Biochemist: The target is the HicB-like antitoxin of toxin-antitoxin system domain-containing protein from Parcubacteria group bacterium GW2011_GWA2_46_9.

Target sequence: MKYRIILEQDEDGMFVAECPSLPGCVSQGKSRKEALKNIQDAIKGYLESLKKHNEPIPPSIEEEMVEVDANLKESN

Starting nanobody, numbered sequentially along the chain: QVQLVESGGGLVQPGGSLRLSCAASGFAFQYLAFSWVRQAPGEGFEWVSSIYSGGRTRDGDSAKGRFTTSRDDAKNTLYLQMSNLQPEDTGVYYCATGDLTANNLNGGSWGQGTQVTVSS

A model of the two together, with the target as the first chain:
Amino acid sequence: MKYRIILEQDEDGMFVAECPSLPGCVSQGKSRKEALKNIQDAIKGYLESLKKHNEPIPPSIEEEMVEVDANLKESN
Amino acid sequence: QVQLVESGGGLVQPGGSLRLSCAASGFAFQYLAFSWVRQAPGEGFEWVSSIYSGGRTRDGDSAKGRFTTSRDDAKNTLYLQMSNLQPEDTGVYYCATGDLTANNLNGGSWGQGTQVTVSS
């Protein structure tokens, strides 16, 4: 199953990961890799809890990645 | 579905202290982040603090040095310990699911709020 993650770095340099399809499912880590691992663990526990309580499971997403060759000019 | 009920508000004198509670019911408490948000009369919502799974907190500018956010996963309860309260802290205090610090105050499930009034 696939869920969208929003990942941000906060003012302390901590990485904060949020799963929008699972209200309140937010994890953190000192690195990008750690935050992603922690949100995976949290999503798993969240979904198991929904199943145990007969709550609806939000659907998995299907997304495609498209690479583009774009010549974007920036001032420096 | 997580349901949230705030309590512990009331009337307090300037410089006083107050402890707010947020009782959560439903599922998944230990996997959730939570935020405290407040609204003064006639104003918009202001983020107060957030607490993540595992207990790390982030404080808004108004909370730093005066407010402490905590959680008790065994009791499914959030706390906001407020000290040195000033009239500017008057408002309705809400707990909500999620981390609302990123200018995303429209997310999460919210409780009904508890009134805090700081007046002599």
């Amino acid at each position: 199953m696939k869920y969208r993650i929003i990942l941000e770095q906060d003012e302390d340099g901590m990485f904060v990961a949020e799963c929008p399809s699972l209200p309140g499912c937010v994890s953190q880590g000192k690195s990008r890799k750690e935050a992603l691992k922690n949100i995976q663990d949290a999503i798993k526990g969240y979904l198991e809890s929904l199943k145990k309580h007969n709550e609806p499971i939000p659907p998995s997403i299907e997304e495609e990645m498209v690479e583009v060759d774009a010549n974007l000019k920036e001032s420096n | 579905q997580v349901q949230l009920v705030e309590s512990g508000g009331g009337l307090v004198q300037p410089g006083g202290s107050l402890r707010l509670s947020c009782a959560a019911s439903g599922f998944a408490f230990q996997y959730l982040a939570f935020s405290w948000v407040r609204q003064a009369p006639g104003e918009g919502f202001e983020w107060v603090s957030s607490i993540y799974s595992g207990g790390r907190t982030r404080d808004g500018d108004s909370a730093k040095g005066r407010f402490t956010t905590s959680r008790d996963d065994a009791k499914n309860t959030l706390y906001l310990q407020m000290s040195n309260l000033q009239p500017e802290d008057t408002g309705v205090y809400y707990c909500a699911t999620g981390d609302l610090t990123a200018n995303n105050l429209n997310g999460g499930s919210w409780g009904q709020g508890t009134q805090v009034t700081v007046s002599s």

All structures and effects on binding here are computed predictions, not laboratory measurements.

Is it correct to say that the binder mutant S53T is predicted to outperform the starting design?

Structural biologist: No, predicted performance is on par. Serine and threonine at this CDR2 position both only graze target V26 and Q28, so the extra methyl group appears to add little. The starting sequence remains the working design.

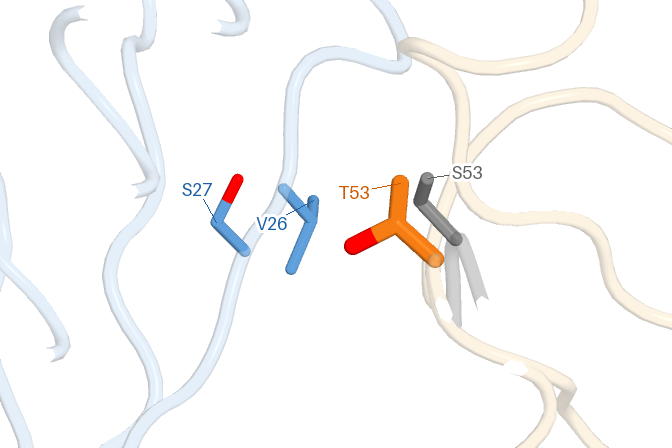
S53T beside target V26 and S27, with the old side chain gray, the new one orange and target residues blue. Here and below, any dashes link polar atoms that lie close in one sampled model; the description keeps to bonds found in a majority of the models.

Biochemist: How does R56T affect the thermodynamic favourability of binding?

Structural biologist: It is predicted to go down. Binder R56, in CDR2, forms salt bridges with target D10 and D12, rests against M14 and Q28, and hydrogen-bonds to Q28. The mutant has no reliable placement, plausibly because a short, neutral threonine cannot maintain those bridges. Arginine stays.

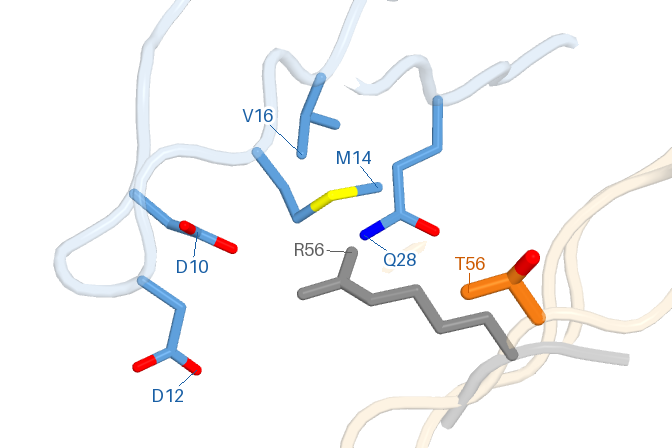
R56T with target D10, D12, M14 and Q28.

Biochemist: True or false: L32N binds less tightly than the working design.

Structural biologist: True, in the prediction. Binder L32, in CDR1, lies against target G24 and Y46. Asparagine is similar in size but polar, and probably a poorer partner for that backbone and aromatic ring, though its own contacts are uncertain. Leucine is kept.

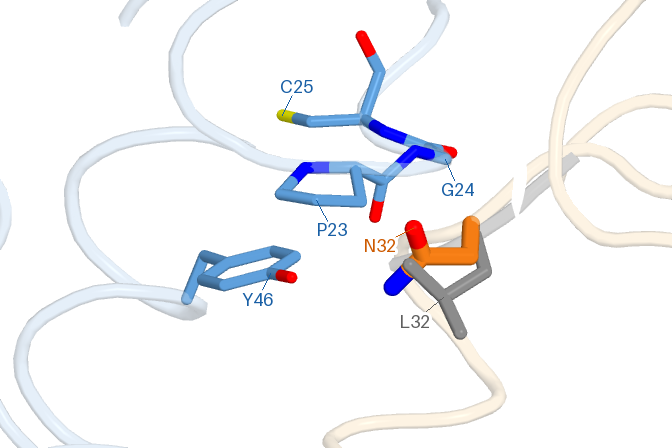
L32N overlaid on the earlier design's pose, near target G24 and Y46.

Biochemist: How would you categorise R56K: affinity-enhancing, affinity-reducing or affinity-neutral?

Structural biologist: Affinity-reducing, as modelled, so it is dropped. Lysine keeps the positive charge, yet the mutant finds no convincing fit. Charge alone seems insufficient here: arginine's broad guanidinium group may be better at engaging target D10, D12 and Q28 together.

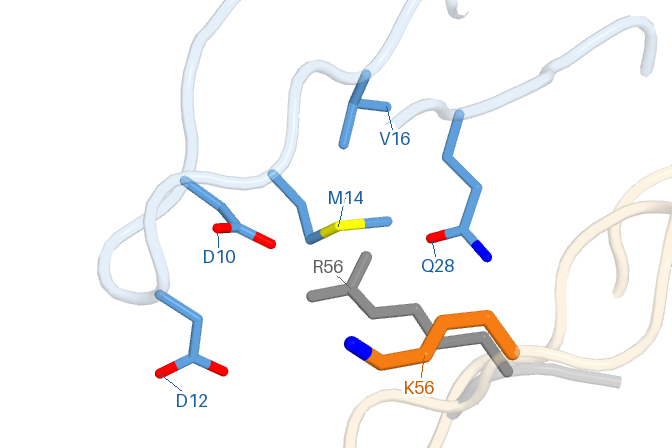
R56K alongside target D10, D12, M14 and Q28.

Biochemist: Can Y52V be regarded as beneficial for engaging the target?

Structural biologist: No, it is predicted to be detrimental. Binder Y52, in CDR2, covers V16, V26 and Q28 on the target's strands. Valine is hydrophobic but probably too small to span that surface, although the mutant's arrangement is unresolved. Tyrosine remains.

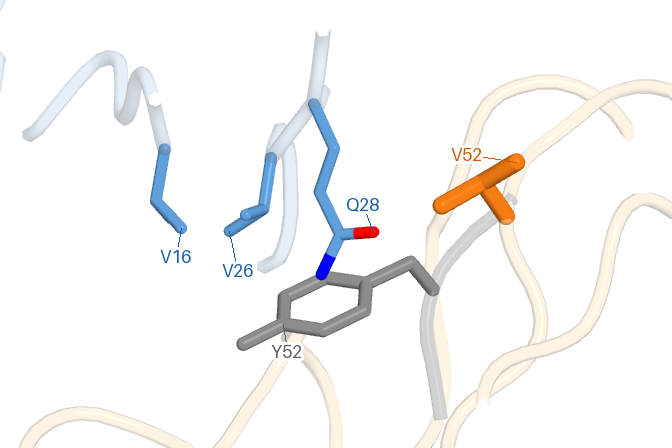
Y52V with target V16, V26 and Q28.

Biochemist: Is it correct that A33H+Y52V+R58N outperforms the working design?

Structural biologist: No, it is predicted to underperform and is set aside. Binder A33, in CDR1, shares a backbone hydrogen bond with target G24 and touches V26, so histidine might crowd a close approach. In CDR2, valine removes the Y52 ring, and asparagine removes the charge that pairs R58 with target D10 and E11. No dependable complex emerges. Y52V is unfavourable alone, so the effects of the other replacements remain unknown.

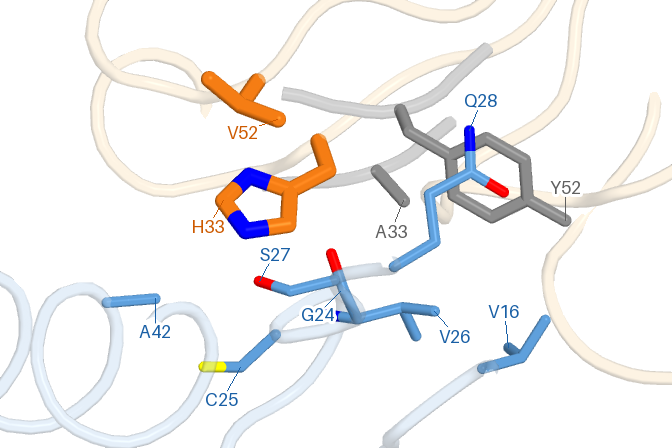
A33H and Y52V near target V16, G24, V26 and Q28.

Biochemist: What does S53T+R56T+R58K do to the favourability of binding?

Structural biologist: It goes up in the prediction, and this becomes the working design. Where binder S53 only grazes the target, T53 makes a backbone-to-backbone hydrogen bond with target V26 and a hydrogen bond to S27. Binder T56 gives up arginine's salt bridges but still hydrogen-bonds to target Q28, while binder K58 pairs with target E11 and D12 in place of D10 and E11. Binder Y31 also gains contact with target Y46, and binder Y52 with target S27.

Since S53T alone is neutral and R56T alone unfavourable, the replacements may cooperate: a smaller residue at 56 could let CDR2 settle against the strand while lysine serves the acidic patch. R58K never appears alone, so no single replacement earns the credit.

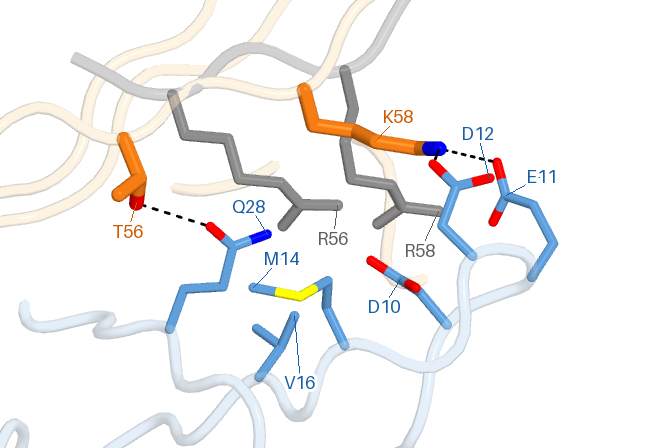
R56T and R58K with target D10, E11, D12 and Q28.

Biochemist: True or false: G98I binds less tightly than this working design.

Structural biologist: True, weaker binding is predicted. Binder G98, in CDR3, just brushes target G24. A branched isoleucine could crowd that spot or restrict the loop's backbone, but the mutant's position is too uncertain to tell. Glycine stays.

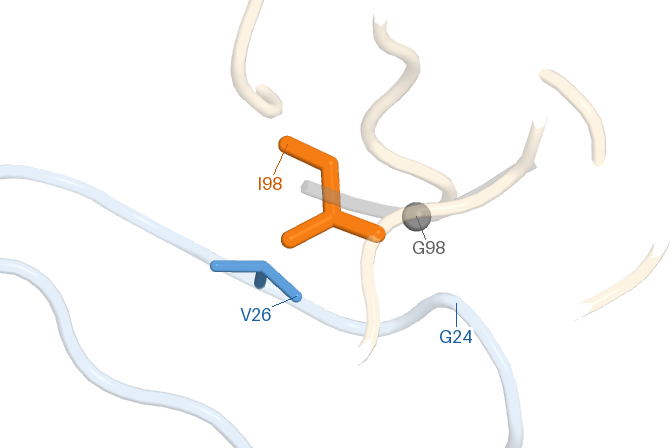
G98I near target G24 and V26.

Biochemist: Is Y52R affinity-enhancing, affinity-reducing or affinity-neutral?

Structural biologist: Strongly affinity-reducing, by prediction, so tyrosine is retained. Binder Y52 now lies across target V16, V26, S27 and Q28, whereas the mutant has no trustworthy placement. Arginine is long enough, but flexible and charged. Taken with Y52V, this suggests that the surface prefers a broad aromatic ring.

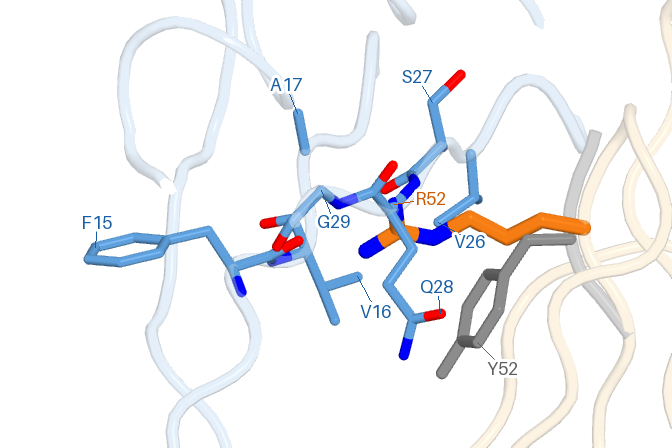
Y52R overlaid on the earlier design's pose, with target V16, V26, S27 and Q28.

Biochemist: Does F27L count as beneficial for engagement?

Structural biologist: No, it is predicted to be inconsequential. Binder F27, in CDR1, contacts target S49, L50 and H53 on a helix, and E55 just beyond. Leucine contacts target Y46 and L50 instead, while binder K58 gains contact with target D10. The gains and losses may roughly cancel, and the working design is unchanged.

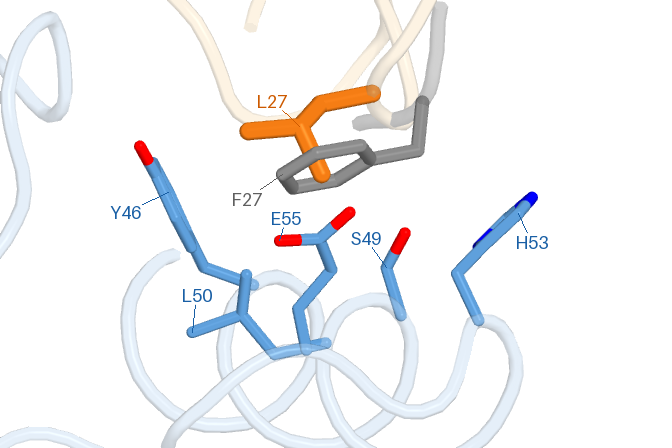
F27L beside target Y46, S49, L50, H53 and E55.

Biochemist: Would it be correct to say that F27Y outperforms the working design?

Structural biologist: Yes, it is predicted to bind better and is carried forward. Tyrosine keeps the contacts with target L50, H53 and E55, though not the packing against S49, and binder A28 gains contact with target Y46. A ring tipped with a hydroxyl may suit this partly polar helix end, but no new hydrogen bond from that hydroxyl is evident.

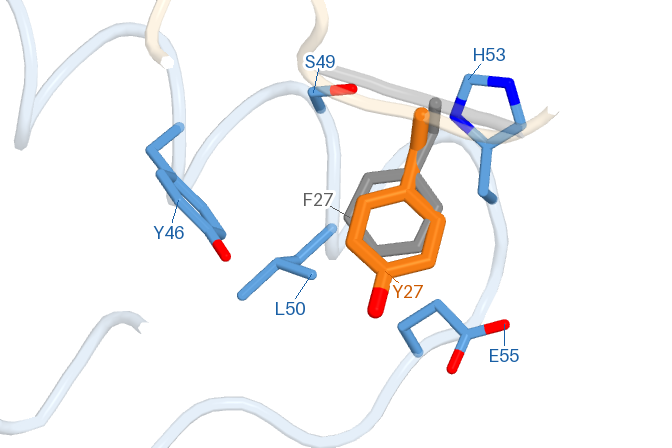
F27Y with target Y46, S49, L50, H53 and E55.

Biochemist: How does the favourability of binding respond to G26E+Y52N+D99Y?

Structural biologist: It falls sharply in the prediction, and none of these is kept. Binder G26, in CDR1, has no consistent target contact, while binder D99, in CDR3, touches target V26, as Y52 does. The new side chains cannot be located reliably. Losing the Y52 ring is a plausible cause, given the other mutants at that position, but the effects cannot be separated.

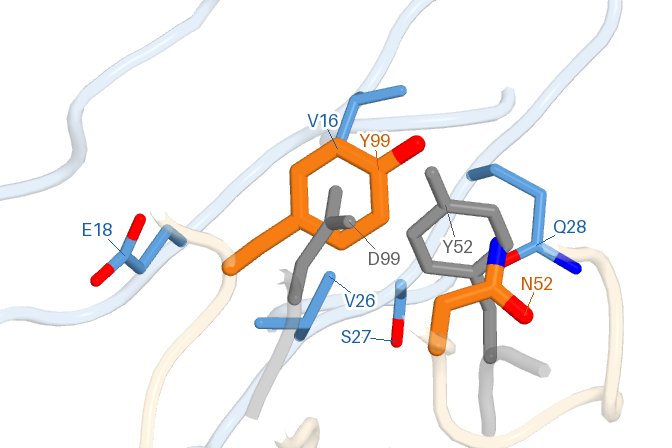
Y52N and D99Y near target V16, V26, S27 and Q28.

Biochemist: True or false: Y27L+T56H+T57I binds less tightly than the working design.

Structural biologist: True, far less tightly as modelled, so it is discarded. It removes the binder ring lying against target L50, H53 and E55. In CDR2 it replaces T56, which hydrogen-bonds to target Q28, and T57, which only skims that residue. Without a credible bound arrangement, it is unclear how the loss divides among them.

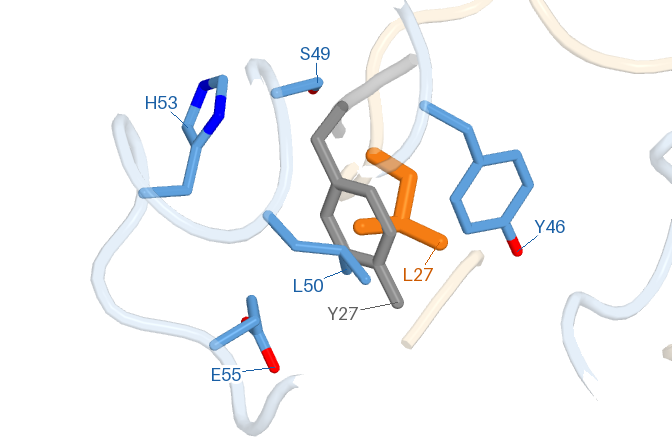
Y27L near target L50, H53 and E55.

Biochemist: Which category fits L32Y: affinity-enhancing, affinity-reducing or affinity-neutral?

Structural biologist: Affinity-reducing, according to the prediction. Tyrosine keeps leucine's contacts with target G24 and Y46, reaches P23 and adds a hydrogen bond to Y46, so the contacts do not explain the loss. Together with L32N, it hints at a preference for a moderately sized, nonpolar side chain. Leucine stays.

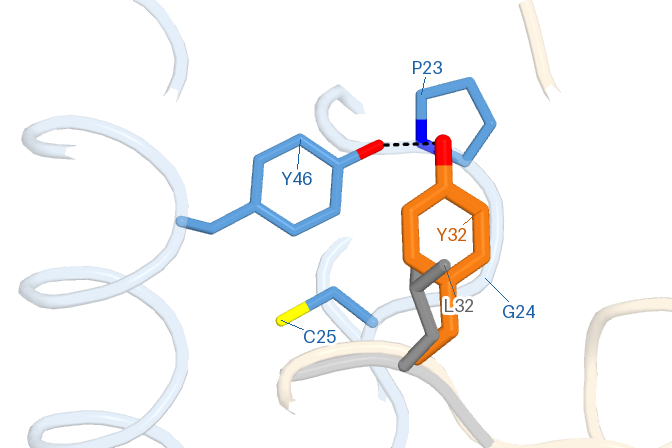
L32Y with target P23, G24, C25 and Y46.

Biochemist: Can A28T be considered beneficial for engaging the target?

Structural biologist: Yes, it is predicted to be beneficial and joins the working design. Binder A28, in CDR1, touches target Y46 and makes a backbone hydrogen bond to S49. Threonine keeps the Y46 contact, while the backbone bond to S49 passes to binder Y27, which loses contact with target L50. The branched side chain may reseat the loop along the helix, though this exchange does not clearly account for the gain.

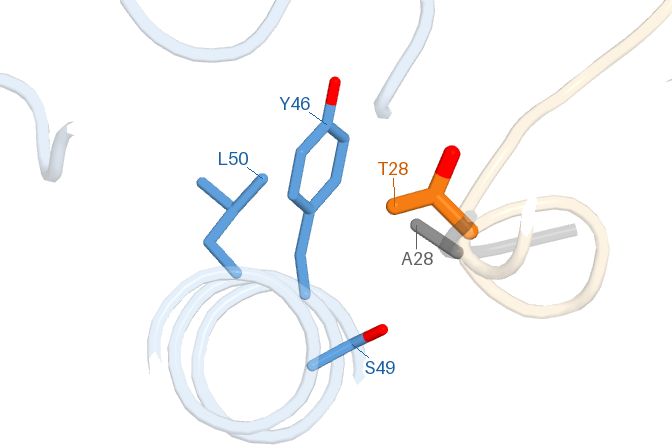
A28T beside target Y46, S49 and L50.

Biochemist: Is it correct that Y27L on its own outperforms the working design?

Structural biologist: No, it is predicted to underperform by a wide margin, so tyrosine stays. Both residues make the backbone hydrogen bond to target S49 and touch H53, leaving the drop unexplained by contacts. A ring may fit against histidine better. Yet leucine matches phenylalanine in an earlier design, so the difference could lie in the hydroxyl or in how the loop sits with T28.

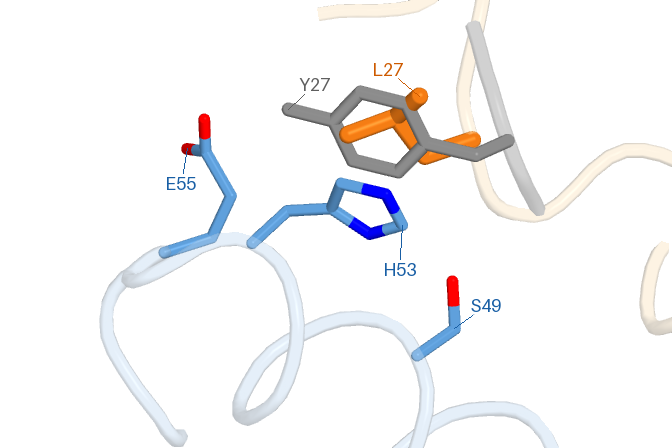
Y27L with target S49, H53 and E55.

Biochemist: Which design is best overall?

Structural biologist: The one carrying F27Y+A28T+S53T+R56T+R58K. It is predicted to bind far better than the start, with moderate confidence in the modelled interface.

Its sequence is: QVQLVESGGGLVQPGGSLRLSCAASGYTFQYLAFSWVRQAPGEGFEWVSSIYTGGTTKDGDSAKGRFTTSRDDAKNTLYLQMSNLQPEDTGVYYCATGDLTANNLNGGSWGQGTQVTVSS

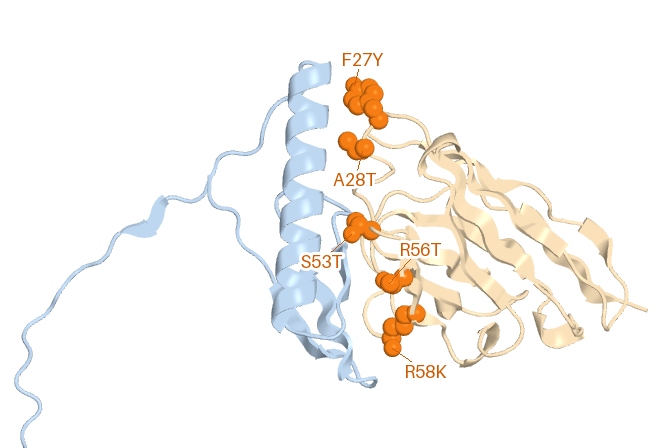
The whole final complex, with the target pale blue, the binder pale orange and side chains that differ from the start as orange spheres.

Biochemist: What does this target want from a binder?

Structural biologist: Along the target's helix, the predictions favour binder Y27 against H53, with a backbone bond to S49, and binder T28, Y31 and a nonpolar L32 gathered around target Y46. Beside them, the small binder A33 bonds to the backbone of target G24.

On the strands, they favour an aromatic binder Y52 over target V16 and V26 to Q28. They also favour a set adopted together: small, polar T53 and T56 hydrogen-bonding to that strand, and positively charged K58 facing target D10, E11 and D12.

They argue against losing the ring at binder 52, swapping Y27 for leucine, putting asparagine or tyrosine at 32, putting isoleucine at 98, and changing R56 to threonine or lysine in isolation. Added contacts need not improve predicted binding, and a replacement that is unfavourable alone can belong to a favourable combination.